Designing a minibinder for dipicolinate synthase subunit B

The target is dipicolinate synthase subunit B from Eubacteriales: MAVKSSLRVHLPVLLTIATNDALAASAQNIGRLLNVKNVFFTPFRQDNHEKKPASLVADFTLLPKAVEAALEGRQLQPVLLAPAKRTGA

The starting binder is: MDPEIQAFIFLLAAGADGDDDSAEAFAERFLRYKPEIKEVLRKKAAERRGEDKPGKRVRIIMIVIVDGEPVEFEFDPD

This is the structural model for those sequences.
Amino acid sequence: MAVKSSLRVHLPVLLTIATNDALAASAQNIGRLLNVKNVFFTPFRQDNHEKKPASLVADFTLLPKAVEAALEGRQLQPVLLAPAKRTGA
Amino acid sequence: MDPEIQAFIFLLAAGADGDDDSAEAFAERFLRYKPEIKEVLRKKAAERRGEDKPGKRVRIIMIVIVDGEPVEFEFDPD
């Protein structure tokens, strides 16, 4: 319902996803949204590619920059981040 | 009459079985960064005061899929 309202206004939309099936059941929906002109994504990564290979989670540390980019009409890049690290670096 | 909306921010979360990630966990992650987002919004509003568009606002809406149902949360944009 909220998404329907935002489409009526033609304003930038920033999507910040956290879903366990992004590369599976939700893949078609996410793919369609990636191709929408006024829709931008907070960059995301596989949060646990070993145990949850279909899961994508946005990097919330990038939210402020992603908001700034979306307000300027651009997609913050890179949109696909390296997988999450579990041990020291 | 209504405030003009400048942008929408959606947080979308869904588990494969619909019971994994809680709306509270995603809201807490968002709230951690809300102050920085407000600062970006303040800076962008200041840049736009000289434009021909009247006051613009951003709505921040989180949608989390819980047990197959969308649950909507709206955060204060100020």
């Amino acid at each position: 319902m909220a998404v329907k309202s935002s489409l009526r206004v033609h304003l930038p939309v920033l999507l910040t996803i956290a879903t366990n099936d992004a590369l599976a059941a939700s893949a078609q929906n996410i793919g369609r949204l990636l191709n929408v002109k006024n829709v931008f994504f907070t960059p995301f990564r596989q949060d646990n590619h070993e145990k949850k290979p279909a899961s994508l989670v946005a990097d919330f540390t990038l939210l402020p920059k992603a908001v700034e980019a979306a307000l300027e009409g651009r997609q913050l890049q890179p949109v696909l981040l390296a997988p999450a690290k579990r041990t020291g670096a | 009459m209504d405030p003009e909306i400048q942008a929408f921010i959606f947080l979308l979360a869904a588990g494969a079985d619909g019971d994994d990630d809680s709306a509270e966990a995603f809201a807490e992650r968002f709230l951690r960064y809300k102050p920085e987002i407000k600062e970006v919004l303040r800076k962008k509003a200041a840049e736009r005061r000289g434009e021909d568009k009247p006051g613009k606002r951003v709505r921040i809406i989180m949608i989390v899929i819980v047990d197959g149902e969308p649950v909507e949360f709206e955060f204060d944009p100020d």

All structures here are computed, and each effect on binding is a model's judgment of the interface rather than a measurement.

What does I37->V + K56->Y do to the starting binder? Its helix residue I37 rests on target P64 and V67, while K56, on its second strand, has no steady contact. The modelled interaction gets stronger, and this candidate becomes the incumbent. The pose shifts, V37 adds target L63 to the old partners, and Y56 meets target L71. Broader nonpolar contact probably helps, though either replacement could be responsible.

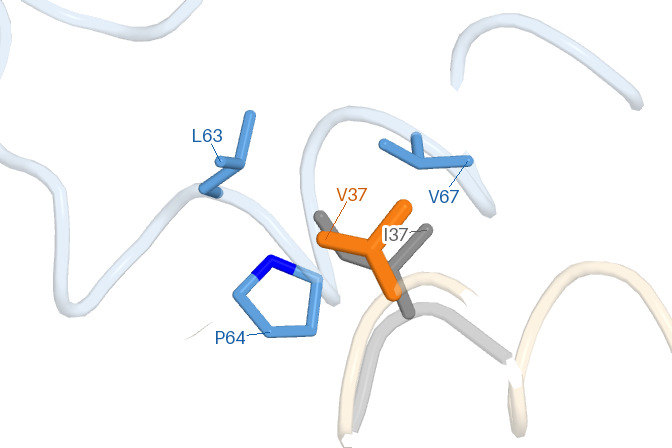
I37->V beside target L63, P64 and V67, with the old side chain gray, the new one orange and target residues blue. Each close-up shows one of several predicted models, with close polar atoms joined by dashes; only those that persist from model to model count as bonds in the text.

How about I5->V, trimming a first-strand residue that leans on target L11? Predicted binding is essentially unchanged, so the incumbent stays. V5 has no steady contact, which suggests that this touch near the strand's start contributes little.

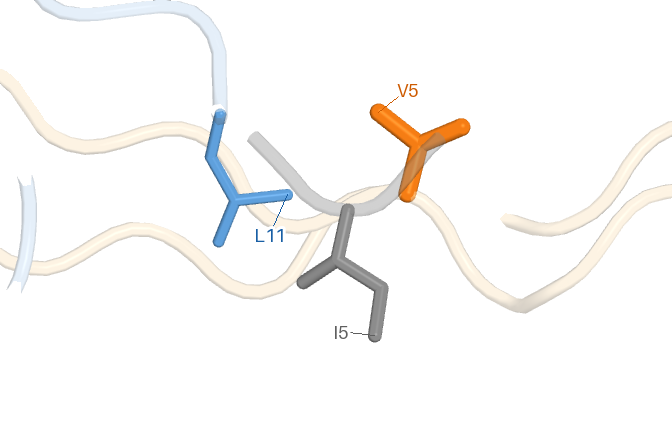
I5->V near target L11.

What follows from I9->N + F30->L, where the binder's I9 grazes target L14 and its F30 lies against target L63? The candidate is predicted to bind more weakly and is dropped. In a shifted pose, N9 hydrogen-bonds to target S6 and L30 meets target F60. Binder F10 and L11 gain contacts, but V37 loses target P64. Making one hydrophobic residue polar and shrinking another may unsettle the fit.

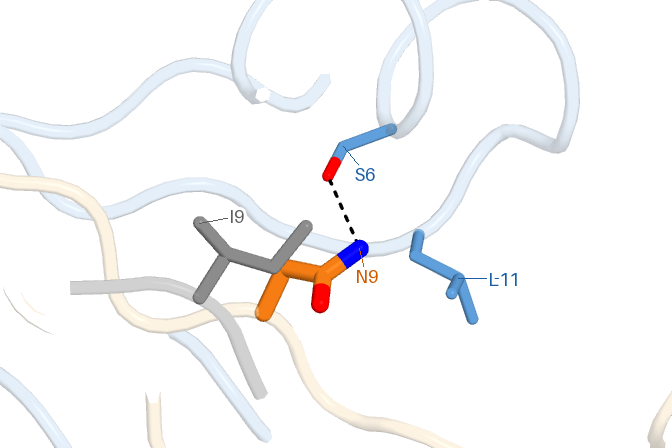
I9->N with target S6 and L11, the old binder overlaid on the new pose.

Where does A14->D + R29->E lead? Binder A14 only brushes target A18, and R29 sits against target F60. The modelled interaction strengthens, and both replacements are carried forward. D14 makes a backbone hydrogen bond with target A18 and both touches and hydrogen-bonds to T19, while E29 keeps F60. Binder F8 also gains target V13, and Y56 gains P12. Better anchoring of the strand may outweigh the like charge of nearby target D21, but neither replacement is tested alone.

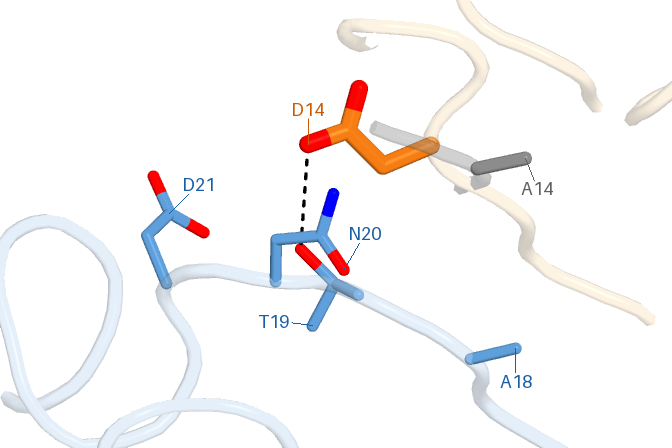
A14->D among target A18, T19, N20 and D21.

What happens with F26->W, enlarging a helix residue that touches target A18 and F60? Predicted binding weakens, and F26 stays. Tryptophan keeps both partners and also reaches target T16, I17 and V57, so lost contact is not the explanation. The larger ring may crowd the place where the binder's helix and strand meet the target.

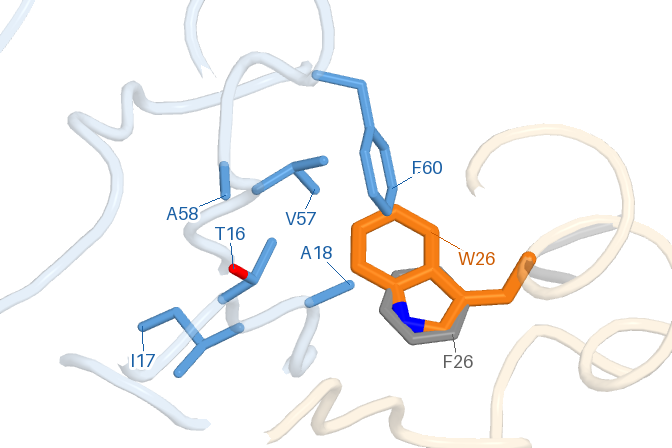
F26->W amid target T16, I17, A18, V57, A58 and F60.

What about E4->N + I9->V? The binder's loop residue E4 has no steady partner, and I9 in this incumbent rests on target V67. This candidate is expected to bind more weakly and is set aside. N4 remains free, while V9 touches target L14 instead of V67. Binder D14 loses its hydrogen bond to target T19, and Y56 loses P12. Both candidates that replace I9 fare worse, hinting that its hydrophobic reach matters, although each carries another change.

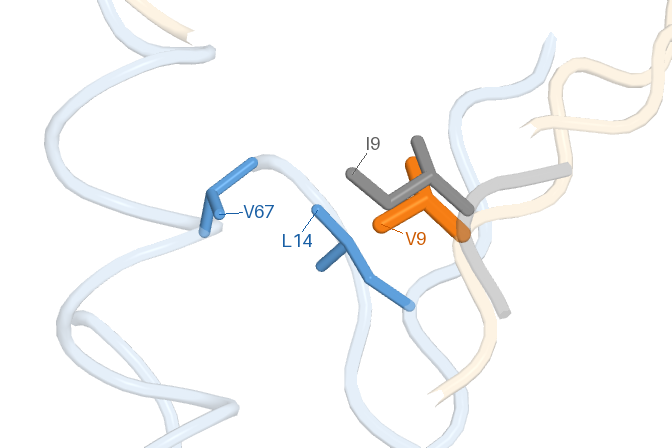
I9->V with target L14 and V67.

How does F8->R + V40->A fare? Binder F8 touches target V13 and pairs its backbone with P12 and L14, while V40 lies on target P64 and E68. The modelled interaction gets much weaker, so the incumbent stands. R8 keeps the backbone bonds and hydrogen-bonds to target S6 but gives up V13, and A40 retains only E68. Binder Y56 also loses target P12. New contacts from binder F10 and F26 apparently cannot offset the thinner packing along both strand and helix.

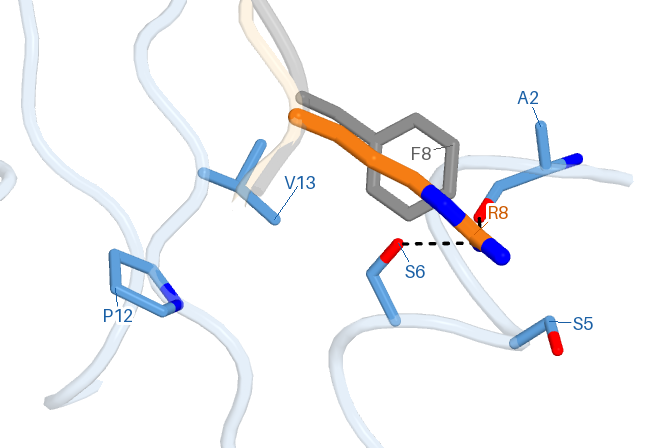
F8->R with target A2, S5, S6, P12 and V13.

What comes of L12->I, at a binder position that touches target I17 and makes backbone hydrogen bonds with T16 and A18? The candidate is predicted to bind more tightly and takes over as incumbent. I12 keeps the backbone bonds but loses I17. Elsewhere, binder I5 gains target V9 and binder L11 gains F60, while D14 loses its hydrogen bond to T19. Isoleucine branches close to the backbone and favors strands, so it may steady the pairing.

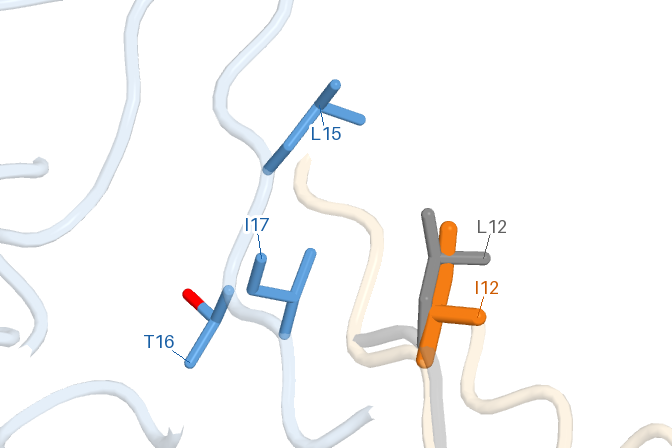
L12->I beside target L15, T16 and I17.

And A7->I + I12->W? Binder A7 rests on target P12, and I12 holds the backbone bonds to T16 and A18. The modelled interaction is weaker, and neither replacement is kept. I7 only skims P12, while W12 grazes A18 and loses the backbone bonds. Binder I5, F10 and L11 lose contacts too. Extra bulk at one or both positions probably pries the paired strands apart.

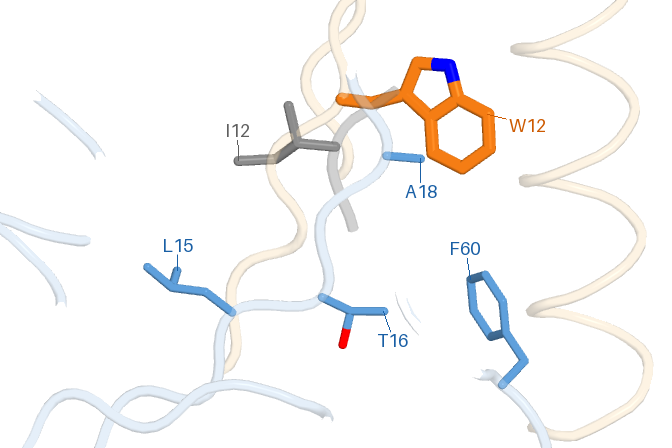
I12->W near target L15, T16, A18 and F60.

What is the effect of M1->S + A16->F, at two binder loop positions without steady target contact? Tighter binding is predicted, making this the new incumbent. S1 stays free, but F16 settles against target A18. Binder D14 and G15 gain backbone hydrogen bonds to target N20, although D14 no longer touches T19. The ring plausibly helps secure the strand's end, but its effect is not separated from that of S1.

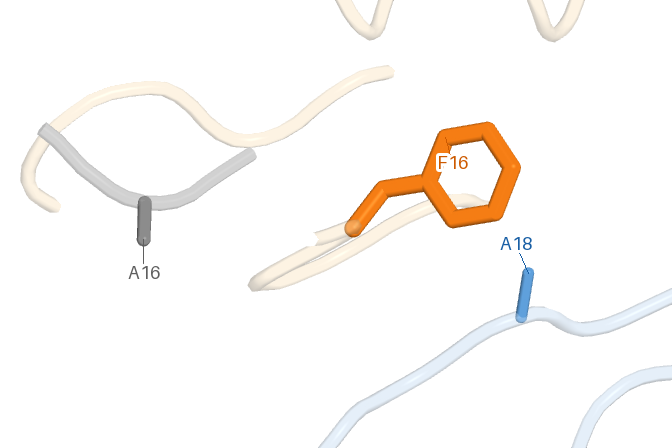
A16->F beside target A18, the old binder overlaid on the new pose.

What does F8->R do alone, given that the binder's F8 still touches target V13 and pairs with P12 and L14? The candidate is predicted to bind more weakly, so F8 remains. Arginine again preserves the backbone bonds and trades V13 for a hydrogen bond to target S6, apparently a poor exchange. The drop is smaller than with V40->A included, suggesting that V40 matters too, though the incumbent has changed in between.

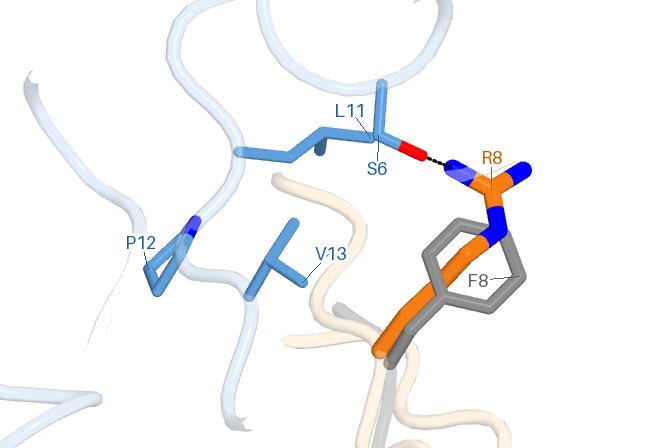
F8->R with target S6, L11, P12 and V13.

How does the interface respond to P3->L + K44->F? Binder P3 has no steady contact, whereas K44 lies against target L71 and E72 and forms a salt bridge with E72. Predicted binding becomes far weaker, and the candidate is discarded. L3 finds no partner, and F44 keeps only L71. The lost salt bridge is the likely cost, and it seems to outweigh both a new contact between binder V40 and target V67 and relief from the like charges of binder E47 and target E72.

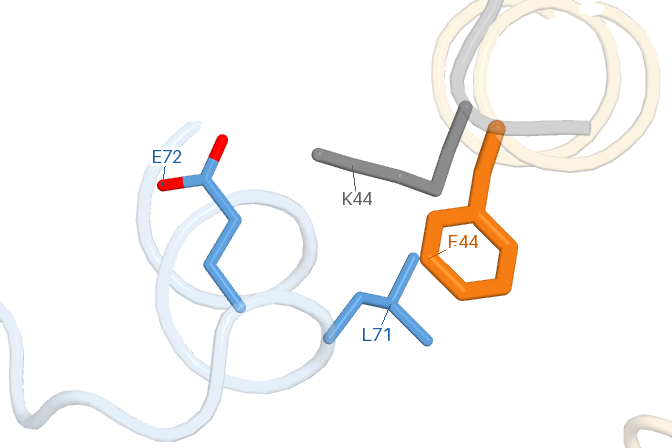
K44->F beside target L71 and E72.

What if the combination is A25->R + K44->F, changing a binder helix residue with no steady contact along with the same lysine that bridges to target E72? Again the modelled interaction gets much weaker, leaving the incumbent in place. R25 makes no steady contact, and F44 touches L71 without engaging E72. Suspicion falls on the shared replacement: a ring can mimic lysine's hydrocarbon stem but cannot supply its charge.

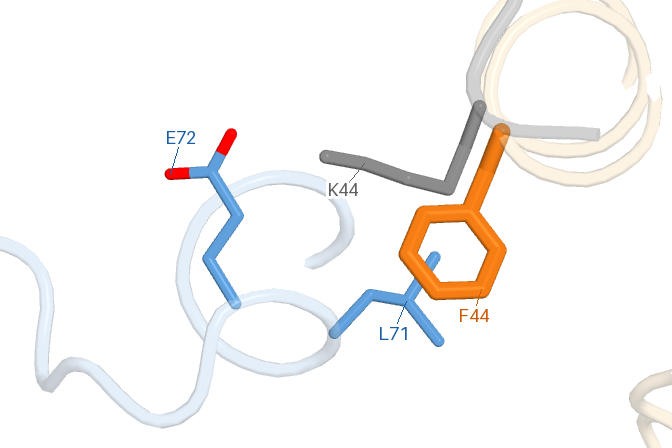
K44->F, from the candidate with A25->R, beside target L71 and E72.

Does S22->M make a difference, at a binder helix position with no steady partner? The prediction hardly moves, and S22 is retained. Methionine finds no lasting contact either, so its added hydrophobic surface seems to go unused.

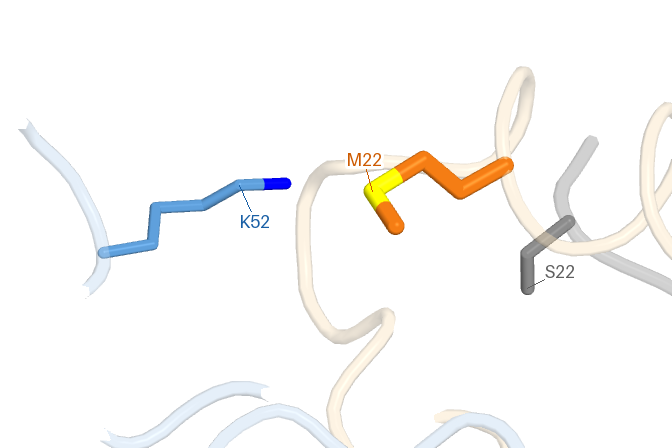
S22->M with target K52.

What about P3->L by itself, in the binder's opening loop, away from the target? It is predicted to bind about as well as the incumbent, which stays. L3 still touches nothing steadily. This points to K44->F as the source of the large loss when the two were combined.

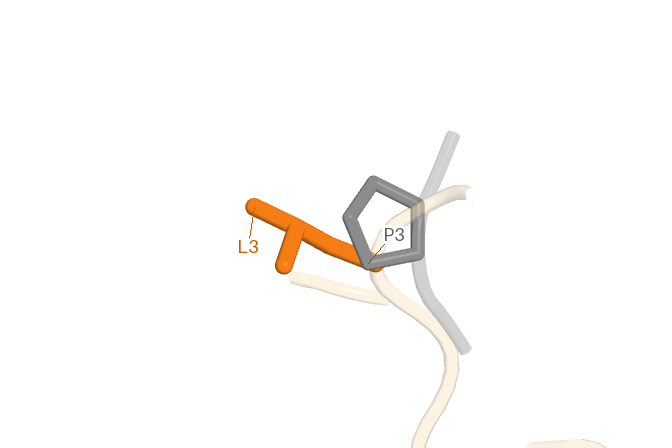
P3->L, with no target residue close enough to be drawn.

How does F10->Y play out? Binder F10 lies against target V13 and L15 and makes backbone hydrogen bonds with L14 and T16. The candidate is predicted to bind far more weakly and is not kept. Y10 preserves all of this and adds target V3, while binder D14 regains T19 and binder L11 loses F60. These contacts do not explain so large a drop. One possibility is that the hydroxyl sits in nonpolar surroundings without a hydrogen-bond partner.

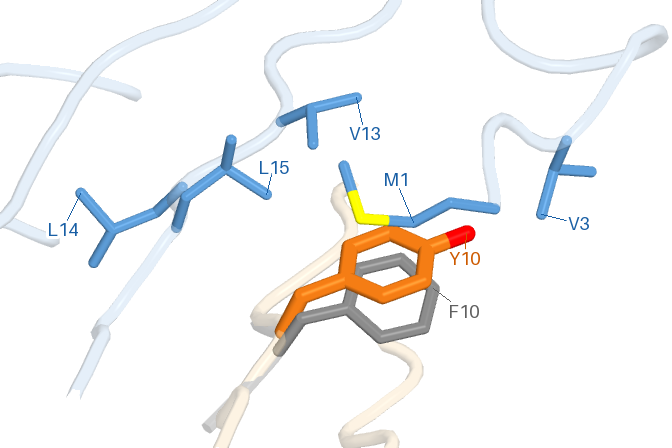
F10->Y among target M1, V3, V13, L14 and L15.

What results from Q6->R + A25->R, where binder Q6 rests on target L11 and A25 has no steady contact? The modelled interaction weakens, so the incumbent holds. R6 only brushes target L11 and P12, R25 stays unpartnered, and the binder's own L11 loses target F60. A charged side chain may suit that nonpolar stretch poorly, though R25 could share the blame.

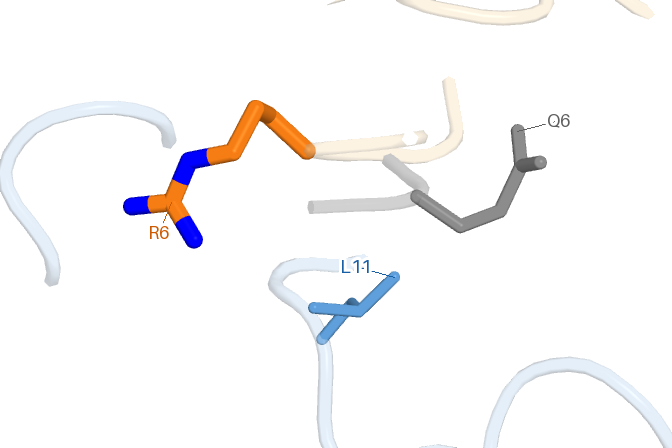
Q6->R beside target L11.

The best design overall carries M1->S + L12->I + A14->D + A16->F + R29->E + I37->V + K56->Y. It is predicted to bind far more tightly than the starting binder, with a confidently modelled interface.

Its sequence is: SDPEIQAFIFLIADGFDGDDDSAEAFAEEFLRYKPEVKEVLRKKAAERRGEDKPGYRVRIIMIVIVDGEPVEFEFDPD

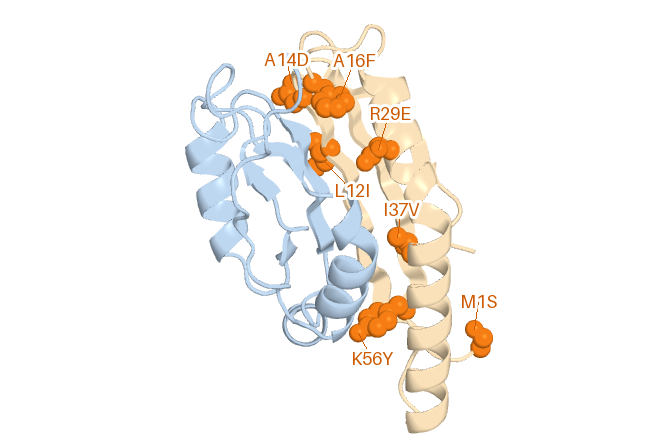
The final complex, with the target pale blue, the binder pale orange and side chains that differ from the start as orange spheres.

For this target, the predictions favor a binder strand paired along target P12 to N20, through the backbones of binder F8, F10, I12, D14 and G15. They favor phenylalanine at binder positions 8 and 10, against target V13 and L15, and isoleucine at 12. With less certainty, they also favor isoleucine at 9, reaching target V67, and a ring at 16, beside target A18.

Alongside that strand, the favored binder covers the target's helical face with largely hydrophobic side chains: F26, F30 and Y33 around target F60, V37 and V40 around P64, and Y56 on L71. Binder position 44 appears to need a positive charge for target E72, which lysine supplies.

The predictions argue against losing that salt bridge, putting arginine at binder position 8, adding a hydroxyl at 10, or using tryptophan at 26 and probably at 12. The replacements tried alone at 3, 5 and 22 make little difference. Extra contacts are no guarantee of tighter predicted binding, and this target seems to prefer side chains that fit without disturbing the strand pairing.